Researcher: The target is the putative HTH-type transcriptional regulator YbaQ, from bacteria: MSETDTRVSHPGLILKASFMDPLGISINRLARLIHVPPNRISAIVNGKRAITADTALRLERFFGIAAKNWMHLQADYDLDVERRESWLKIAASITPGNKKA

The starting antibody Fv, numbered sequentially along each chain, is: VH: QVQLVQSGAEVKKPGASVKVSCRASGYTLTDQFISWVRQAPGQGLEWMGWILQKEDEPDYSQKLQGRVTMTTDTSTNTVYMELRTLQSDDTAVYYCARLNGFFGFSDSDEGGAVWGQGTTVTVSS VL: DVVMTQSPLSLPVTLGQPASISCRSSQSLKHYFGIILLNWFQQGPGQSPRRLIYKAKNRQSGVPDRFSGSGSGTDFTLKISRVEAEDVGVYYCMQAFKMRLTFGGGTKVEIK

The predicted pose of the binder on its target:
């Protein structure tokens, strides 16, 4: 059952599926337009590399959408991954601070 | 003010080609997409394709793929559209335009869409 | 391709009265981050088109406030609160959601 399978997408998948593909913009073309190596875009769209603040600002200049949107997607992804991998251990080792004193 | 100025009207026979120019004047904009849109007499607007002026790398409508070529000359701030193997149903007014709505993501009004004055191409035997 | 359907095709109106033009897309034009990629253009007789509305609801600078856009998803409306003689012409919606831009078939506004 998929209740625990509601994964947050890597922001690179969003970049590819929602921006590049509908506009017909290839990895090489986007890399040229925002002045980064093609391997950076390739790694991002394949989910192997985070969207950094530098990349987010370049995407903002090109697409016109505030860079913070990319940073929020990246943060949500990073938290989703870390929760799936580490939450049980983290929660077991830390007493919630909002318990009654 | 940015303006798009197109070449003059053309009369062609079936089977010929036509090449329409579109020159930006006023301010030079190097990172913008220029679309070509045509309008047959009494009919609506039909998007033909677009080209990024900086890269000379066009994308065409599927209907016109193989018959249309779009190019740029950055030294003269001009884009060109060539339509080959003309037939009578290619008779239309041809516009170049910076539509801005193509990306449509920006929160700012970047001077809006800019349209050339149109070029009438008449194809008759 | 995204198919854009406008209605009516012809809209005779009385000066000073409201007018409403409908546009429907074959798929949602709501992009990621909530941006709606629909434009409205006006083409006066013998003139090039000009943009009236972008992002479905935003009036282009210099466009009178009697023009307004509404809608989201697949159904969109352009309204003219009080039609003036200069408003005659053909109105087009256009989607910018996909690279292959497509226009509606147009709505001809005439004074009766």
């Amino acid at each position: 059952m998929s209740e625990t399978d509601t994964r947050v997408s890597h922001p690179g998948l969003i970049l590819k599926a929602s921006f590049m593909d509908p506009l017909g913009i290839s990895i090489n073309r986007l890399a040229r337009l925002i002045h980064v190596p093609p391997n950076r875009i390739s790694a991002i769209v394949n989910g192997k590399r985070a969207i950094t603040a530098d990349t987010a600002l370049r995407l903002e200049r090109f697409f016109g959408i505030a860079a913070k949107n990319w940073m929020h997607l990246q943060a949500d992804y990073d938290l989703d991954v870390e929760r799936r991998e580490s939450w049980l251990k983290i929660a077991a080792s830390i007493t919630p601070g909002n318990k009654k004193a | 003010q940015v303006q798009l100025v197109q070449s003059g009207a053309e009369v062609k026979k079936p089977g010929a080609s036509v090449k329409v120019s579109c020159r930006a004047s006023g301010y030079t904009l190097t990172d913008q997409f220029i679309s070509w849109v045509r309008q047959a007499p009494g009919q609506g607007l039909e998007w033909m394709g677009w080209i990024l002026q900086k890269e000379d790398e066009p994308d065409y409508s599927q209907k016109l793929q193989g018959r249309v070529t779009m190019t740029t000359d950055t030294s003269t701030n001009t884009v060109y559209m060539e339509l080959r193997t003309l037939q009578s149903d290619d008779t239309a007014v041809y516009y170049c335009a910076r539509l801005n709505g193509f990306f449509g993501f920006s929160d700012s009004d970047e001077g809006g869409a800019v349209w050339g004055q149109g070029t009438t191409v008449t194809v008759s035997s | 391709d995204v198919v854009m359907t406008q209605s009516p095709l012809s809209l005779p109106v009385t000066l000073g009265q409201p007018a409403s033009i409908s546009c429907r897309s074959s798929q949602s034009l709501k992009h990621y981050f909530g941006i709606i990629l629909l434009n409205w253009f006006q083409q006066g007789p013998g003139q090039s088109p000009r943009r009236l509305i972008y992002k479905a609801k935003n009036r282009q600078s210099g466009v009178p406030d009697r023009f307004s856009g509404s809608g989201s998803g697949t159904d969109f409306t352009l309204k003219i609160s009080r039609v003036e003689a200069e408003d005659v012409g053909v109105y087009y919606c256009m989607q910018a959601f996909k690279m292959r831009l497509t226009f509606g078939g147009g709505t001809k506004v005439e004074i009766k």

Modeller: All structures and outcomes here are predicted rather than measured.

Researcher: What happens with heavy-chain E55->Q and F105->L, plus light-chain F33->I?

Modeller: E55 forms salt bridges with target R29 and R32. Both phenylalanines pack against target F19 and I65, with F33 also reaching N69 and L73. The modelled interface deteriorates sharply, leaving no reliable pose. Losing a charge and two rings together may be too much.

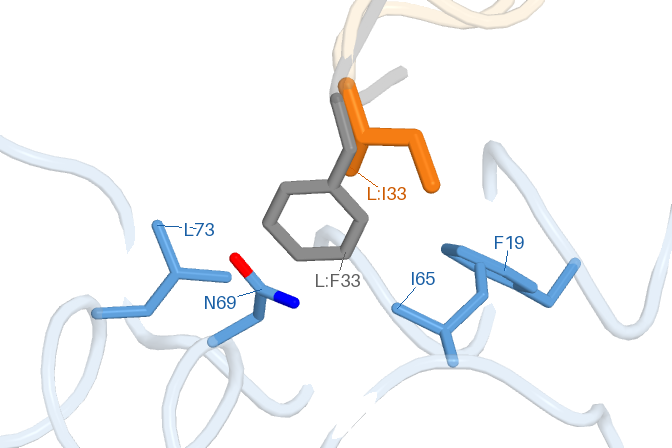
Light-chain F33->I overlaid on the earlier pose by target F19, I65, N69 and L73, with the old side chain gray, the new orange and the target blue. In every panel, a dashed line is a polar contact in that particular model; the discussion ignores those that don't recur across predictions.

Researcher: And heavy-chain W50->F, L52->F and D59->N?

Modeller: W50 grazes target R29, L52 rests on target L33, and D59 pairs with R29. Predicted affinity is about unchanged. F52 covers target R29, L33 and F62, while F50 has no steady contact. N59 loses the salt bridge, but heavy-chain D56 forms one with R29, perhaps compensating.

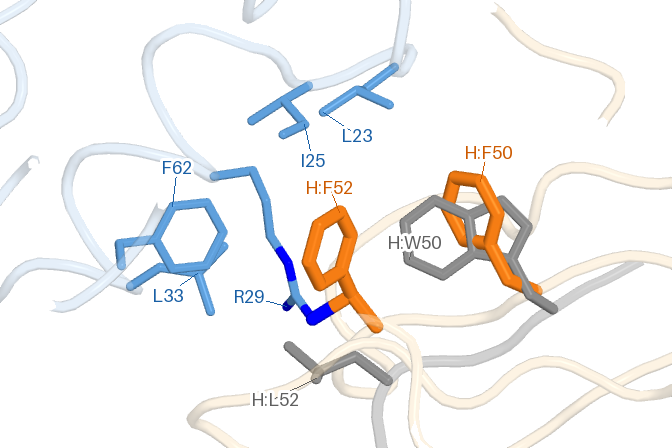
Heavy-chain L52->F and W50->F near target R29, L33 and F62.

Researcher: What about heavy-chain E57->Y and S106->T?

Modeller: E57 bridges target R29 and R32, while S106 brushes target F63 and G64. The pair is expected to reduce affinity. T106 hydrogen-bonds to G64's backbone, but Y57 only packs against R29, and heavy-chain D59 loses its bridge too. The arginines probably prefer acidic partners.

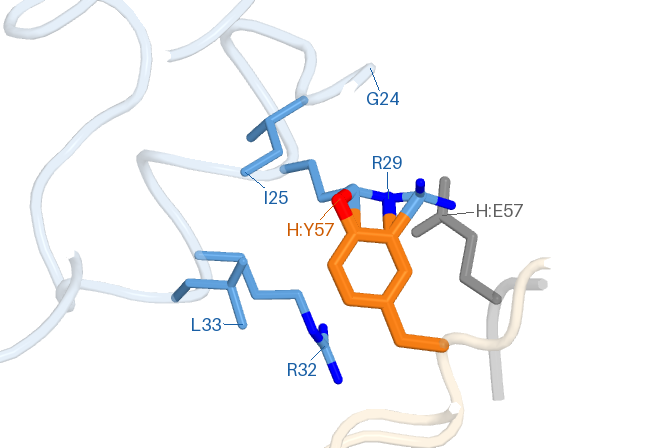
Heavy-chain E57->Y beside target R29 and R32.

Researcher: How do light-chain I35->F and M99->L fare?

Modeller: I35 contacts target I65. M99 packs against target L23 and shares a backbone hydrogen bond with target P22. The modelled interface improves, making this the best design so far. Both replacements keep those contacts, and heavy-chain D31 gains a salt bridge to target R61. A snugger hydrophobic fit may contribute.

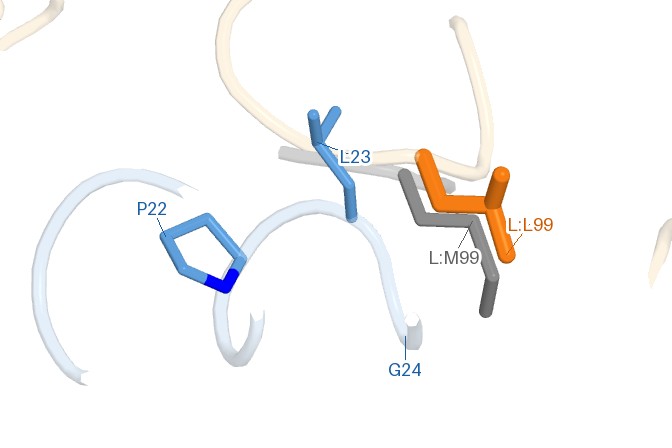
Light-chain M99->L near target P22 and L23.

Researcher: On that design, what about heavy-chain Q32->E, E57->D and P58->K?

Modeller: Only E57 has a steady contact, a backbone hydrogen bond to target R29. The modelled interface deteriorates severely, with no dependable pose. The contacts don't explain it, though removing proline could loosen CDR-H2.

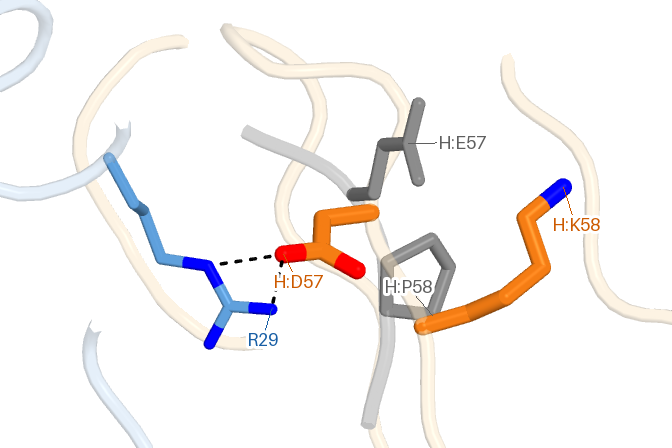
Heavy-chain E57->D and P58->K with target R29.

Researcher: And heavy-chain P58->K with F102->I?

Modeller: P58 has no lasting contact, while F102 lies against target F63 and G64. This is expected to reduce affinity greatly, and the pose is again uncertain. P58->K is common to both designs, but the lost ring could also matter.

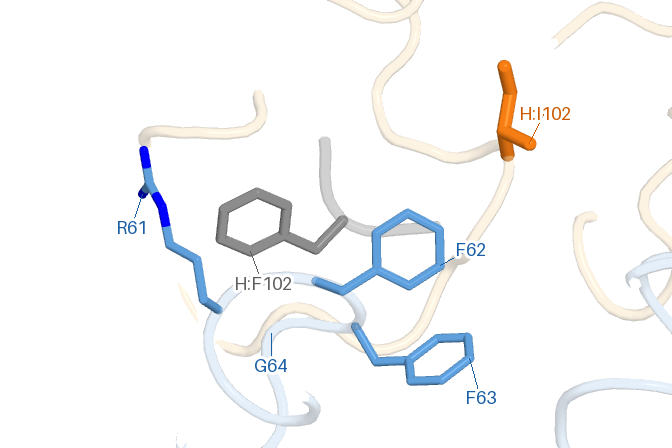
Heavy-chain F102->I overlaid on the earlier pose near target F63 and G64.

Researcher: What do heavy-chain D59->Q and light-chain F97->I do?

Modeller: D59 pairs with target R29, and F97 skims target P22. The modelled interface deteriorates. I97 still skims P22, but neutral Q59 only grazes target G24 and R29. Heavy-chain E57 picks up a bridge to R29 while D31 loses its own to target R61, so poorer charge pairing overall is plausible.

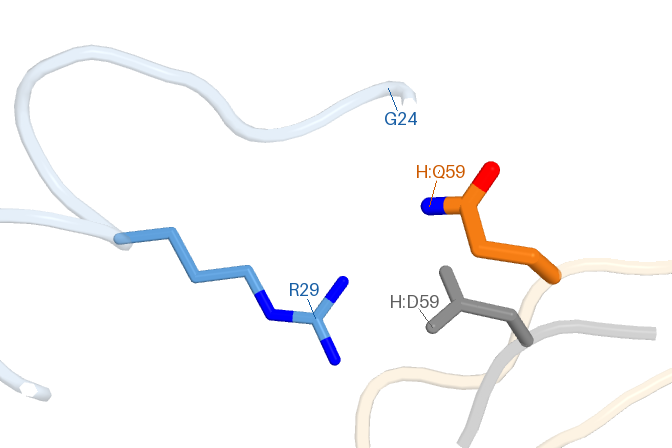
Heavy-chain D59->Q near target G24 and R29.

Researcher: How about heavy-chain S106->G with light-chain F33->I?

Modeller: S106 lightly touches target G64, whereas F33 nestles among target F19, I65, N69, W70 and L73. A large reduction in affinity is expected, and no convincing pose emerges. Isoleucine probably cannot span that patch, although glycine may also loosen CDR-H3.

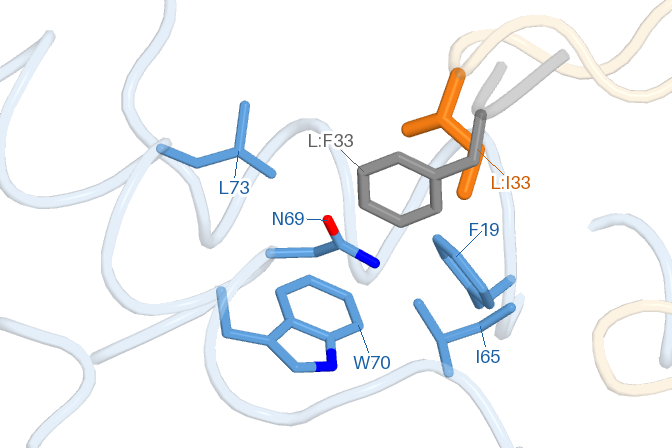
Light-chain F33->I by target F19, I65, N69, W70 and L73.

Researcher: And light-chain F35->L and F97->L?

Modeller: F35 sits on target I65, and F97 brushes target P22. The modelled interface holds about level, so the best design so far stands. The leucines keep these contacts, suggesting neither position needs a ring.

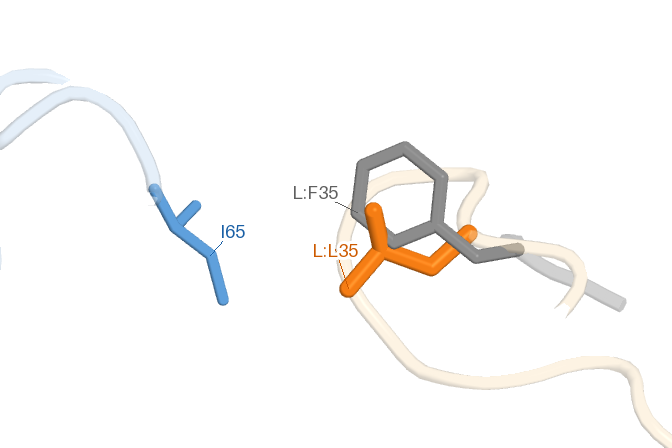
Light-chain F35->L beside target I65.

Researcher: What comes of heavy-chain F102->W and light-chain F33->Y?

Modeller: F102 contacts target F63 and G64, and F33 fills the patch around target W70. The modelled interface deteriorates markedly. W102 reaches target L23, F62 and F63, but Y33 loses target W70 and L73, and light-chain F35 leaves target I65. The added bulk or hydroxyl may disturb close packing.

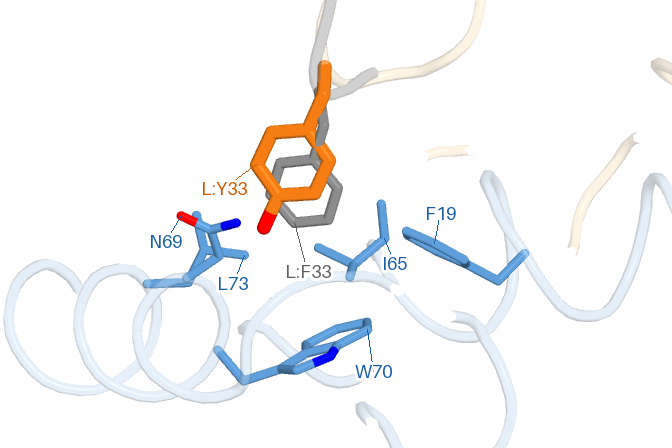
Light-chain F33->Y with target F19, I65, N69, W70 and L73.

Researcher: What about heavy-chain E57->D and L99->T, with light-chain Q60->D?

Modeller: E57's backbone bonds to target R29, and the other two lack steady contacts. Together they are expected to enhance affinity, and all three carry forward. D57 keeps that bond and adds salt bridges to target R29 and R32, perhaps because the shorter acid sits better. E57->D alone is therefore unlikely to explain the earlier lost pose.

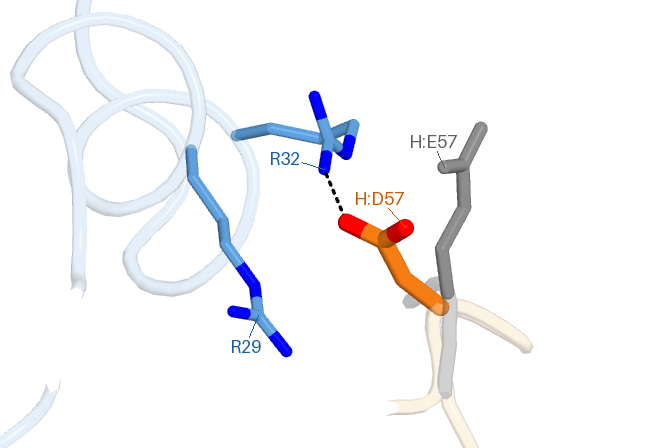
Heavy-chain E57->D with target R29 and R32.

Researcher: From there, what do light-chain Y32->P and L37->A do?

Modeller: Y32 packs against target I14 and L73, while L37 has no regular target partner. The modelled interface improves, giving a new best design so far. P32 rests on target S18, and A37 stays out of contact. Heavy-chain F102 gains target L23, and heavy-chain F103 trades target F63 for F19 and I65. Reshaping CDR-L1 may let the neighbouring loop settle better.

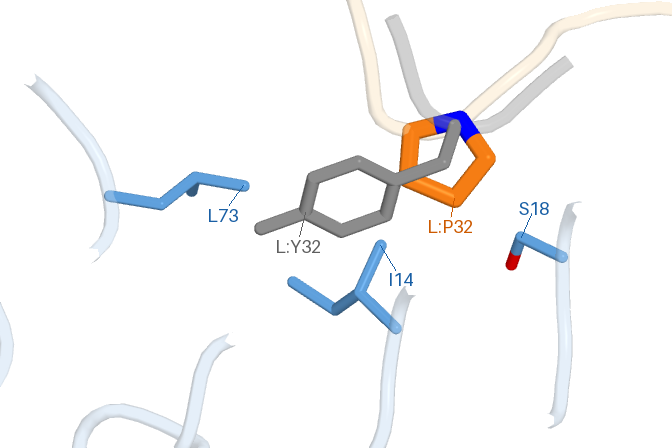
Light-chain Y32->P near target I14, S18 and L73.

Researcher: And heavy-chain D57->Y with light-chain H31->L and F35->R?

Modeller: D57 bonds to target R29. H31 hydrogen-bonds to target S18's backbone and packs against F19, and F35 covers target I65. Predicted affinity is sharply reduced, with no trustworthy pose. Removing an acid, losing a hydrogen-bonding side chain and placing charge against I65 could each contribute.

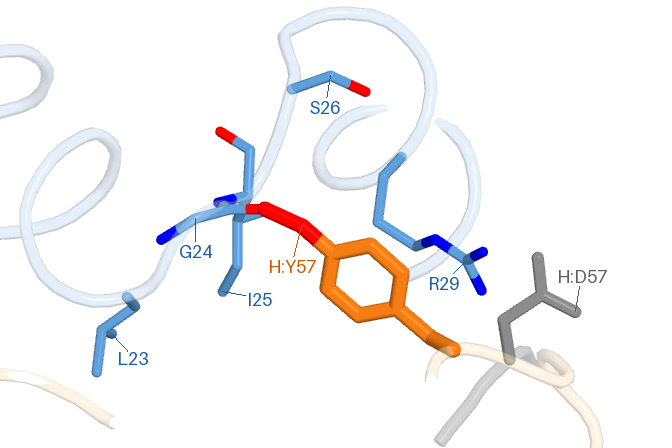
Heavy-chain D57->Y near target I25, S26 and R29.

Researcher: How do heavy-chain D59->W and light-chain K98->L compare?

Modeller: D59 bridges target R29, and K98 lies against target P22. The modelled interface deteriorates substantially. Both replacements pack against the same partners, but tryptophan cannot form the salt bridge. Unlike with D59->N, no other acid steps in, which may explain the difference.

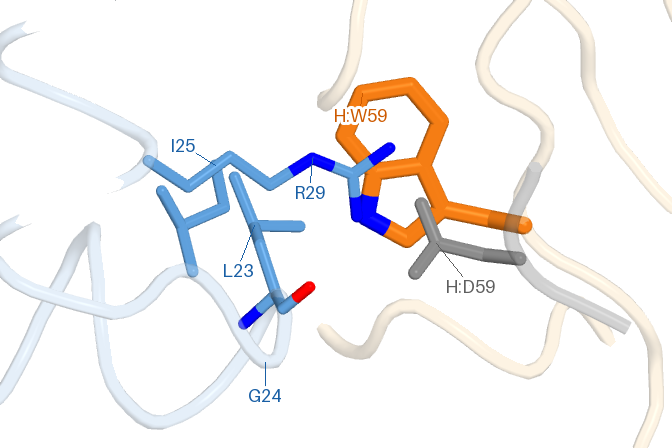
Heavy-chain D59->W near target G24, I25 and R29.

Researcher: What about heavy-chain L52->M and light-chain F33->L?

Modeller: L52 grazes target R29, L33 and F62, while F33 now also reaches target I14. These changes are expected to reduce affinity greatly. The pose shifts, M52 packs against target L33, and the new leucine keeps its patch except for I14. Heavy-chain F102 and F103 lose target F63 and F19 respectively, suggesting the light-chain ring helps position the whole antibody.

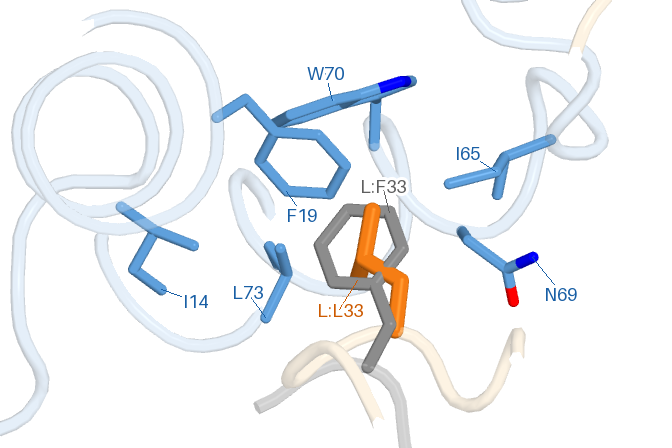
Light-chain F33->L among target I14, F19, I65, W70 and L73.

Researcher: And heavy-chain F102->W with S108->Y?

Modeller: F102 packs against target L23, F62 and F63, and S108 brushes target G64. The modelled interface deteriorates sharply, and the pose moves. W102 trades F63 for target I25, and Y108 meets target R61. Heavy-chain D31 loses its bridge to R61, and heavy-chain S106 its bond to G64. The larger rings probably crowd CDR-H3.

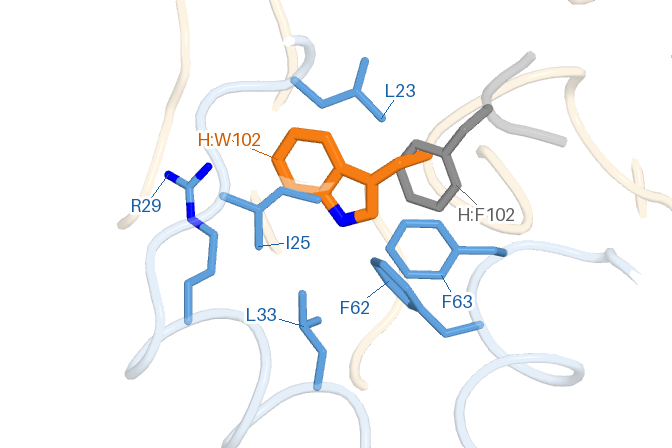
Heavy-chain F102->W near target L23, I25, F62 and F63.

Researcher: Which design is best overall?

Modeller: The one combining heavy-chain E57->D and L99->T with light-chain Y32->P, I35->F, L37->A, Q60->D and M99->L. Its interface is confidently modelled and is expected to enhance affinity greatly over the start.

Its sequence is: VH: QVQLVQSGAEVKKPGASVKVSCRASGYTLTDQFISWVRQAPGQGLEWMGWILQKEDDPDYSQKLQGRVTMTTDTSTNTVYMELRTLQSDDTAVYYCARTNGFFGFSDSDEGGAVWGQGTTVTVSS VL: DVVMTQSPLSLPVTLGQPASISCRSSQSLKHPFGFIALNWFQQGPGQSPRRLIYKAKNRDSGVPDRFSGSGSGTDFTLKISRVEAEDVGVYYCMQAFKLRLTFGGGTKVEIK

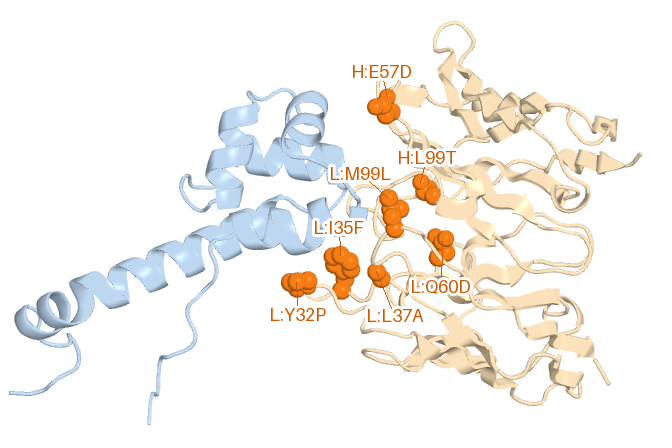
The final complex, with the target pale blue, the binder pale orange and changed side chains as orange spheres.

Researcher: What does this target want from a binder?

Modeller: The predictions favor hydrophobic packing flanked by acids. Light-chain F33 covers the target patch around F19, I65, W70 and L73, while heavy-chain F102, F103 and F105 together cover target F19, L23, F62, F63 and I65. Light-chain 35 suits phenylalanine or leucine, and light-chain L99 fits against target L23.

Heavy-chain D56, D57 and D59 face the target's R29 and R32 region, and heavy-chain D31 pairs with target R61. Light-chain H31 and L99 and heavy-chain S106 and D107 hydrogen-bond to the target's backbone.

The predictions argue against replacing light-chain F33 or heavy-chain F102, even with similar residues, and against putting aromatics at heavy-chain 57 or 59 or lysine at heavy-chain 58. Since every design combines changes, each single-position preference remains an inference.